Engineer: What surface does the binder cover? The target is a deazaflavin-dependent oxidoreductase of the nitroreductase family from a Chloroflexota bacterium, and the binder is a helical miniprotein of 64 residues.

Target: MKMWFNPIMIFLLRSPLHGLLSRSMMLITYTGRKSGKPITLPTNYVREGNAVFVVSRRERTWWRNLRGGARVTIRLQGRDYSGEGKAIEDANAVAEDLRAYFCRVPQWAKYSGLTLDANGEPTTESLTRAAQVLVMVEIGLTR

Starting binder: SKKEKEKKKKFLEDFLKFIEDLKKEYEKFSPSSYKNKGELFEALMMFDIMIQDIKEKLKELDNS

Analyst: It covers a hydrophobic stretch including target F5, M9, L20 and M25, along with the aromatics W108 and Y111 and the arginines R23, R57 and R60. All structures and outcomes here are computed, with no experimental confirmation. Each mutant is compared with the reference, the best design so far.

Engineer: In the binder's second helix, E42 hydrogen-bonds to target S56 and the R57 backbone and forms a salt bridge with R60, while F47 rests on F5. Does E42→Y + F47→Y leave binding unchanged?

Analyst: No, predicted binding goes down sharply. There is no reliable bound structure to inspect. Losing the negative charge beside two arginines is a plausible cause, but either mutation could contribute.

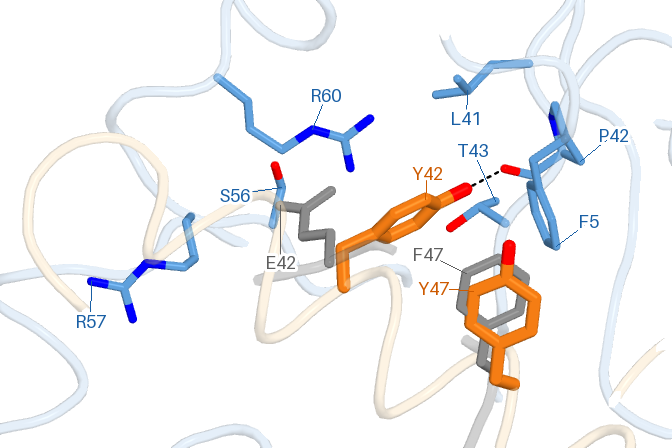
E42→Y + F47→Y near target F5, S56, R57 and R60, with old side chains gray, new ones orange and target residues blue. Only one of the repeated predictions is pictured each time, with dashes for its possible hydrogen bonds; the discussion ignores those that don't recur across predictions.

Engineer: Binder M46 lies against target F5, M25 and P42. Is M46→V an upgrade?

Analyst: No, a large predicted downgrade, with the binder's placement left uncertain. Short, branched valine probably cannot fill the space that a long, flexible methionine reaches.

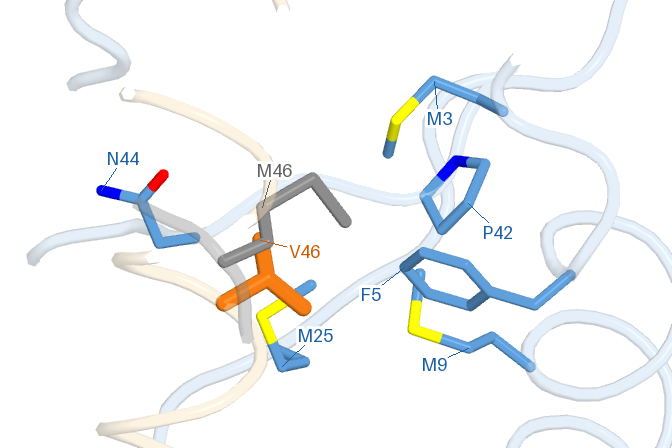
M46→V near target F5, M25 and P42.

Engineer: Binder F47 touches target F5, and I49 meets N44, W108 and Y111. Is it true that F47→Y + I49→Q would leave binding unaffected?

Analyst: No, predicted binding would drop steeply, again without a dependable arrangement. A polar amide may suit those aromatic rings poorly, though this pair cannot separate the two effects.

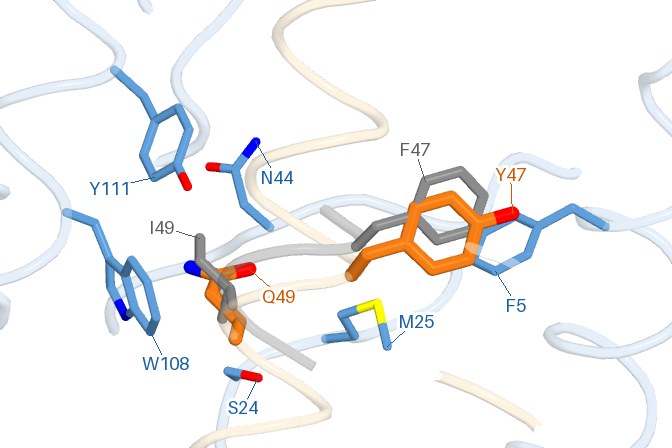
F47→Y + I49→Q near target F5, N44, W108 and Y111.

Engineer: Binder A43 sits against target M3. Can you tell me whether A43→N improves or worsens binding?

Analyst: It improves predicted binding, so this becomes the reference. N43 contacts target F5, while binder Y26 stops leaning on that ring. Binder F11, L22 and M46 pick up target L17, I8 and T43, respectively. The larger side chain may settle the interface into a better fit.

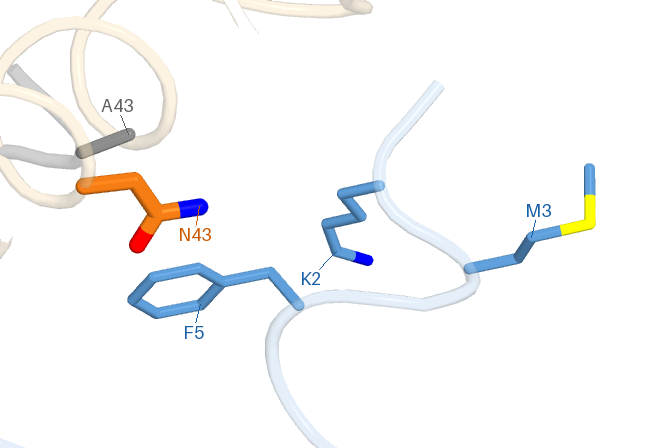
A43→N near target K2, M3 and F5.

Engineer: E25, in the binder's first helix, only grazes target W4. What's E25→D likely to do to binding?

Analyst: Likely nothing, by the prediction, and the reference stays. Aspartate also just brushes W4, and binder F11 loses target L17. Shortening such a peripheral side chain, with its charge intact, seems to matter little.

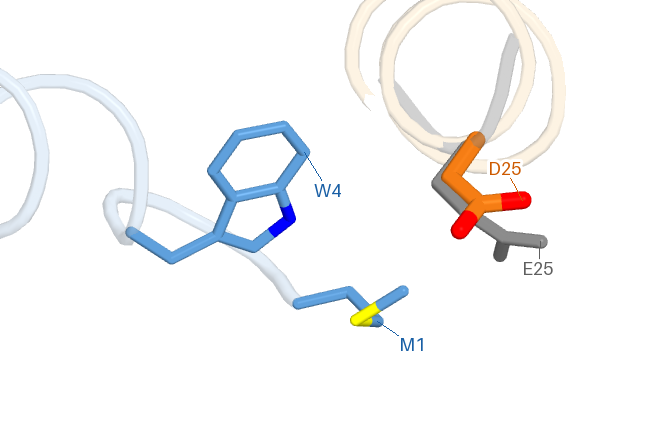
E25→D near target M1 and W4.

Engineer: Binder E39 now forms a salt bridge with target K2 and touches R60. How does E39→A stack up against the reference?

Analyst: Behind it in predicted binding. Alanine still touches R60 but cannot pair with K2, which suggests that negative charge is useful along this basic edge.

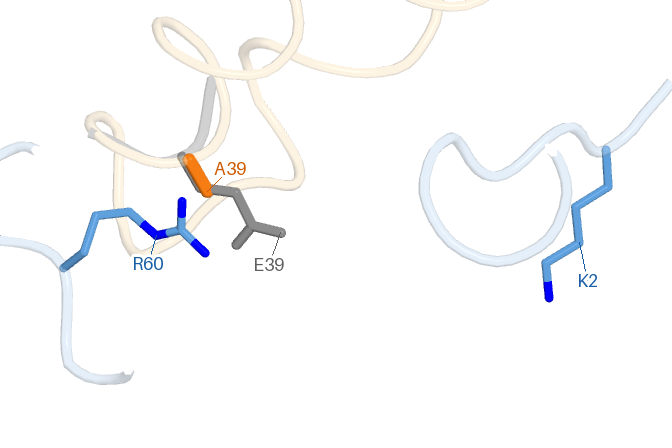
E39→A near target K2 and R60.

Engineer: Binder E13 has no lasting target contact, and K57 hydrogen-bonds to the backbone of target G19. Does E13→L + K57→M leave binding unchanged?

Analyst: No, predicted binding goes up, and both join N43 in the reference. L13 makes no consistent contact either, while M57 settles against target L20 and R23. Methionine plausibly suits the leucine and removes a positive charge near the arginine, but L13 could help indirectly.

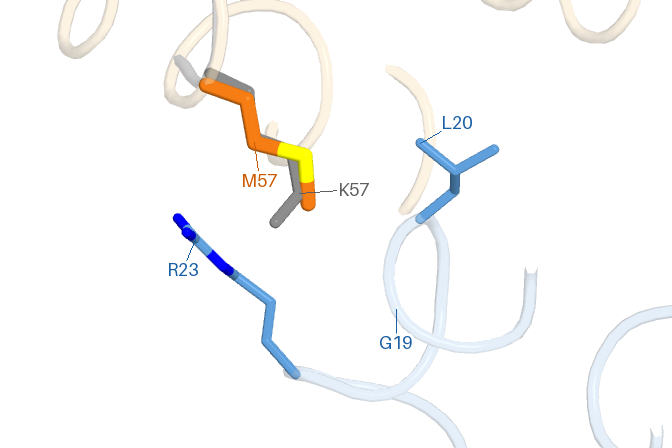
K57→M near target G19, L20 and R23.

Engineer: Binder F47 still rests on target F5, and E56 skims R23. Is F47→Y + E56→D an upgrade?

Analyst: No, more of a predicted sidegrade, so neither is kept. Y47 contacts target F5 and M9, D56 stays marginal, and binder E42 loses its hydrogen bond to S56. This tolerance of tyrosine casts suspicion on its earlier partners, E42→Y and I49→Q, although the reference has changed since then.

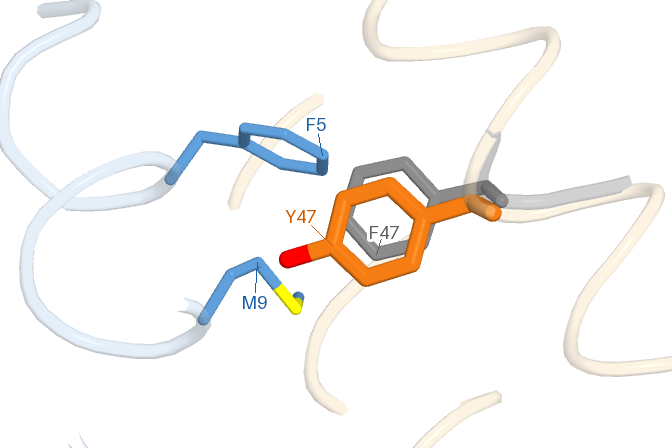
F47→Y near target F5 and M9.

Engineer: Binder G38 makes a backbone hydrogen bond to target E59, and F47 lies on F5. Is it true that G38→A + F47→L would leave binding unaffected?

Analyst: No, predicted binding would rise, making this the reference. A38 nestles against target R57 and R60, and L47 keeps F5. Binder Y26 gains a hydrogen bond to the F5 backbone and D48 gains one to Y111, while E42 loses S56 and M46 loses P42. Alanine may steady the helix and fill a small gap, but the credit cannot be divided between the mutations.

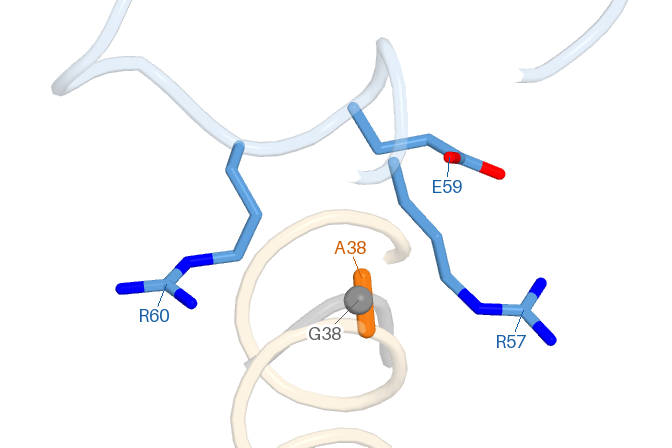
G38→A near target R57, E59 and R60.

Engineer: Binder F41 and M45 both lean on target Y111. Can you tell me whether F41→I + M45→T improves or worsens binding?

Analyst: Neither; it looks neutral in the prediction, and the reference stands. I41 contacts target R57 instead, T45 still reaches Y111, and binder M46 regains P42. Neither position appears to need its large side chain.

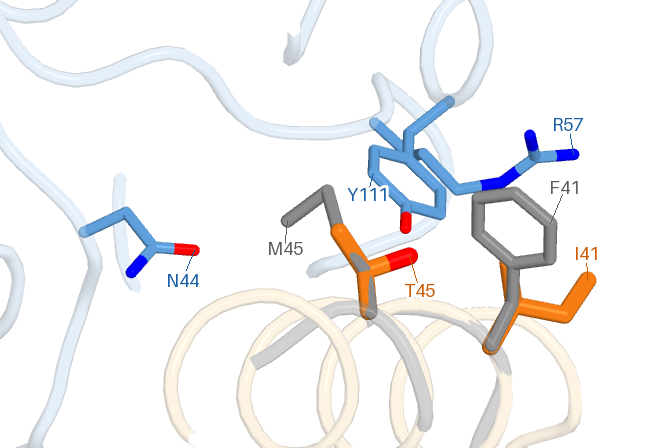
F41→I + M45→T near target N44, R57 and Y111.

Engineer: Binder Y26 hydrogen-bonds to the backbone of target K2 and F5 and touches the F5 ring. F29, in the loop, covers M1 and K2. What's Y26→L + F29→Y likely to do?

Analyst: Likely nothing to predicted binding, so they are not carried forward. L26 gives up those bonds and rests on target W4, while Y29 touches M1 and hydrogen-bonds to its backbone. The new contacts may offset the lost ones.

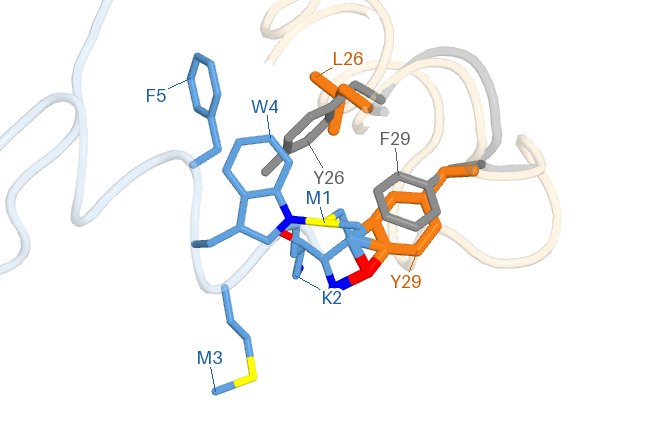
Y26→L + F29→Y near target M1, K2, W4 and F5.

Engineer: Binder L22 makes slight contact with target M9, and M46 spans F5, M25 and T43. How does L22→K + M46→V stack up against the reference?

Analyst: Far behind it in predicted binding. K22 lies against target W4, and V46 retains only M25. Binder Y26 loses its bond to the F5 backbone, and A38 and E39 come off R60. Valine's short reach is the likely problem, given its large cost alone, though lysine may add to it.

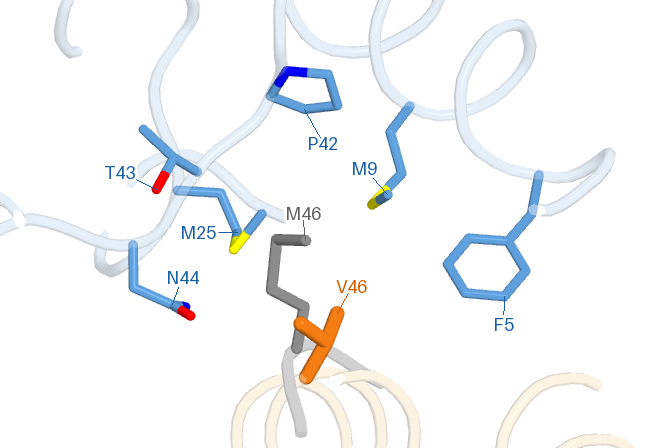
M46→V near target F5, M25 and T43.

Engineer: Binder E42 holds the target's R57 backbone and pairs with R60, while I49 sits against W108 and Y111. Does E42→Q + I49→M leave binding unchanged?

Analyst: No, predicted binding goes down a long way. Q42 hydrogen-bonds to target N44 and touches R60, but loses both the salt bridge and the R57 bond. M49 meets N44 and W108 without Y111. Binder E39 picks up a salt bridge to R60, evidently not enough to compensate. Either the lost charge or the altered shape could be responsible.

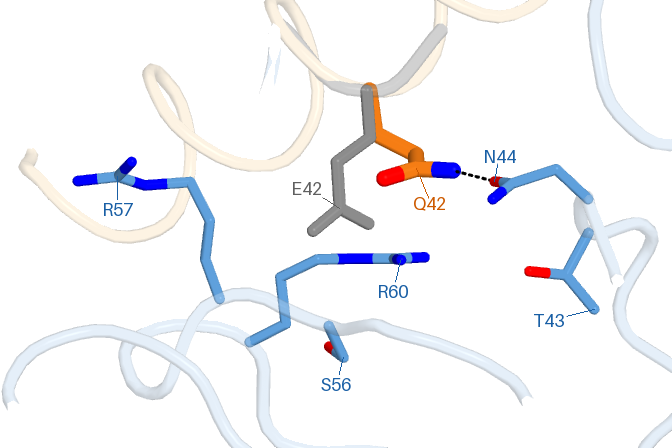
E42→Q near target N44, R57 and R60.

Engineer: Binder Y34 just brushes target E59, and F41 rests on Y111. Is Y34→I + F41→I an upgrade?

Analyst: No, a sidegrade in the prediction, leaving the reference as it is. I34 contacts target E59, and I41 again meets R57. Binder E39 gains contact with K2, while D48 loses its hydrogen bond to Y111. These exchanges seem to balance out.

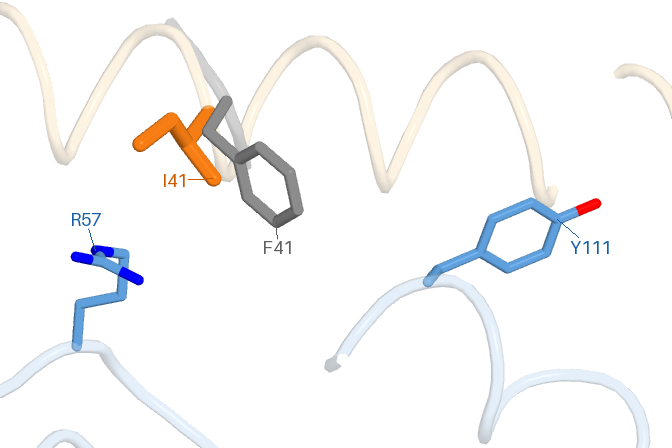
F41→I near target R57 and Y111.

Engineer: Binder L22 grazes target M9, and I49 contacts W108 and Y111. Is it true that L22→V + I49→N would leave binding unaffected?

Analyst: No, predicted binding would drop. V22 touches target M3, and N49 keeps W108 but loses Y111. Binder E42 regains S56, while F11 loses L17. Glutamine, methionine and asparagine at position 49 all accompany losses, hinting that isoleucine's branched, nonpolar shape fits these rings, although each comes with a second mutation.

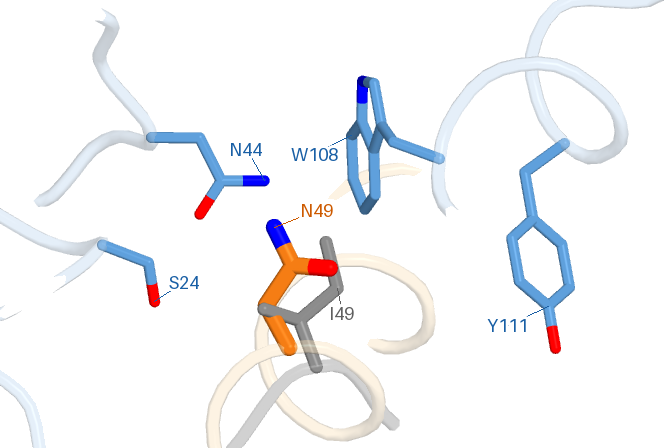
I49→N near target W108 and Y111.

Engineer: Binder F41 touches target Y111, and E60 forms a salt bridge with R23. Can you tell me whether F41→S + E60→D improves or worsens binding?

Analyst: Neither; predicted binding is about level, so the reference stays. S41 hardly reaches target R57, and D60 has no persistent contact. Binder M57 loses R23, while F18 gains I8. Both the ring at position 41 and this outlying salt bridge appear dispensable.

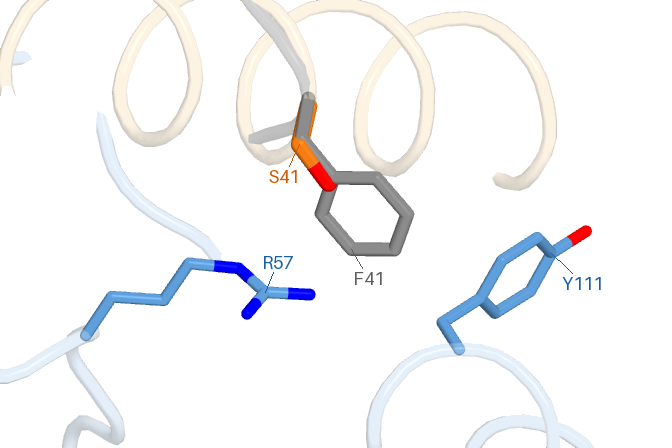
F41→S near target R57 and Y111.

Engineer: Which design is best overall?

Analyst: The one carrying E13→L + G38→A + A43→N + F47→L + K57→M. It is predicted to bind far better than the start, with a confidently modelled interface.

Final binder: SKKEKEKKKKFLLDFLKFIEDLKKEYEKFSPSSYKNKAELFENLMMLDIMIQDIKEMLKELDNS

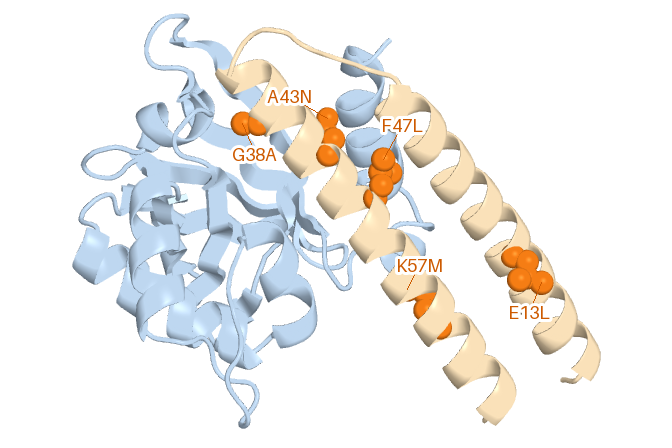
The whole final complex, with the target pale blue, the binder pale orange and side chains that differ from the start as orange spheres.

Engineer: What does this target want from a binder?

Analyst: The predictions favor a hydrophobic center with acidic residues beside it. The clearest need is a long, flexible side chain at binder position 46, where methionine reaches target F5, M25 and T43. They also favor N43 beside F5 and, at least in an earlier reference, an acid at 39. Paired mutations point to E42 for target R57 and R60, and I49 for W108 and Y111. Binder F11, F15 and M50 cover the hydrophobic patch around L20, though no mutant tests them.

Binder A38 against the arginines and M57 against L20 are favored together with their respective partners, L47 and L13. Positions 25, 26, 29, 34, 41, 45, 56 and 60 tolerate the replacements tried. The predictions argue against valine at 46 and, less firmly, against removing the charge at 39 or 42 or replacing the isoleucine at 49.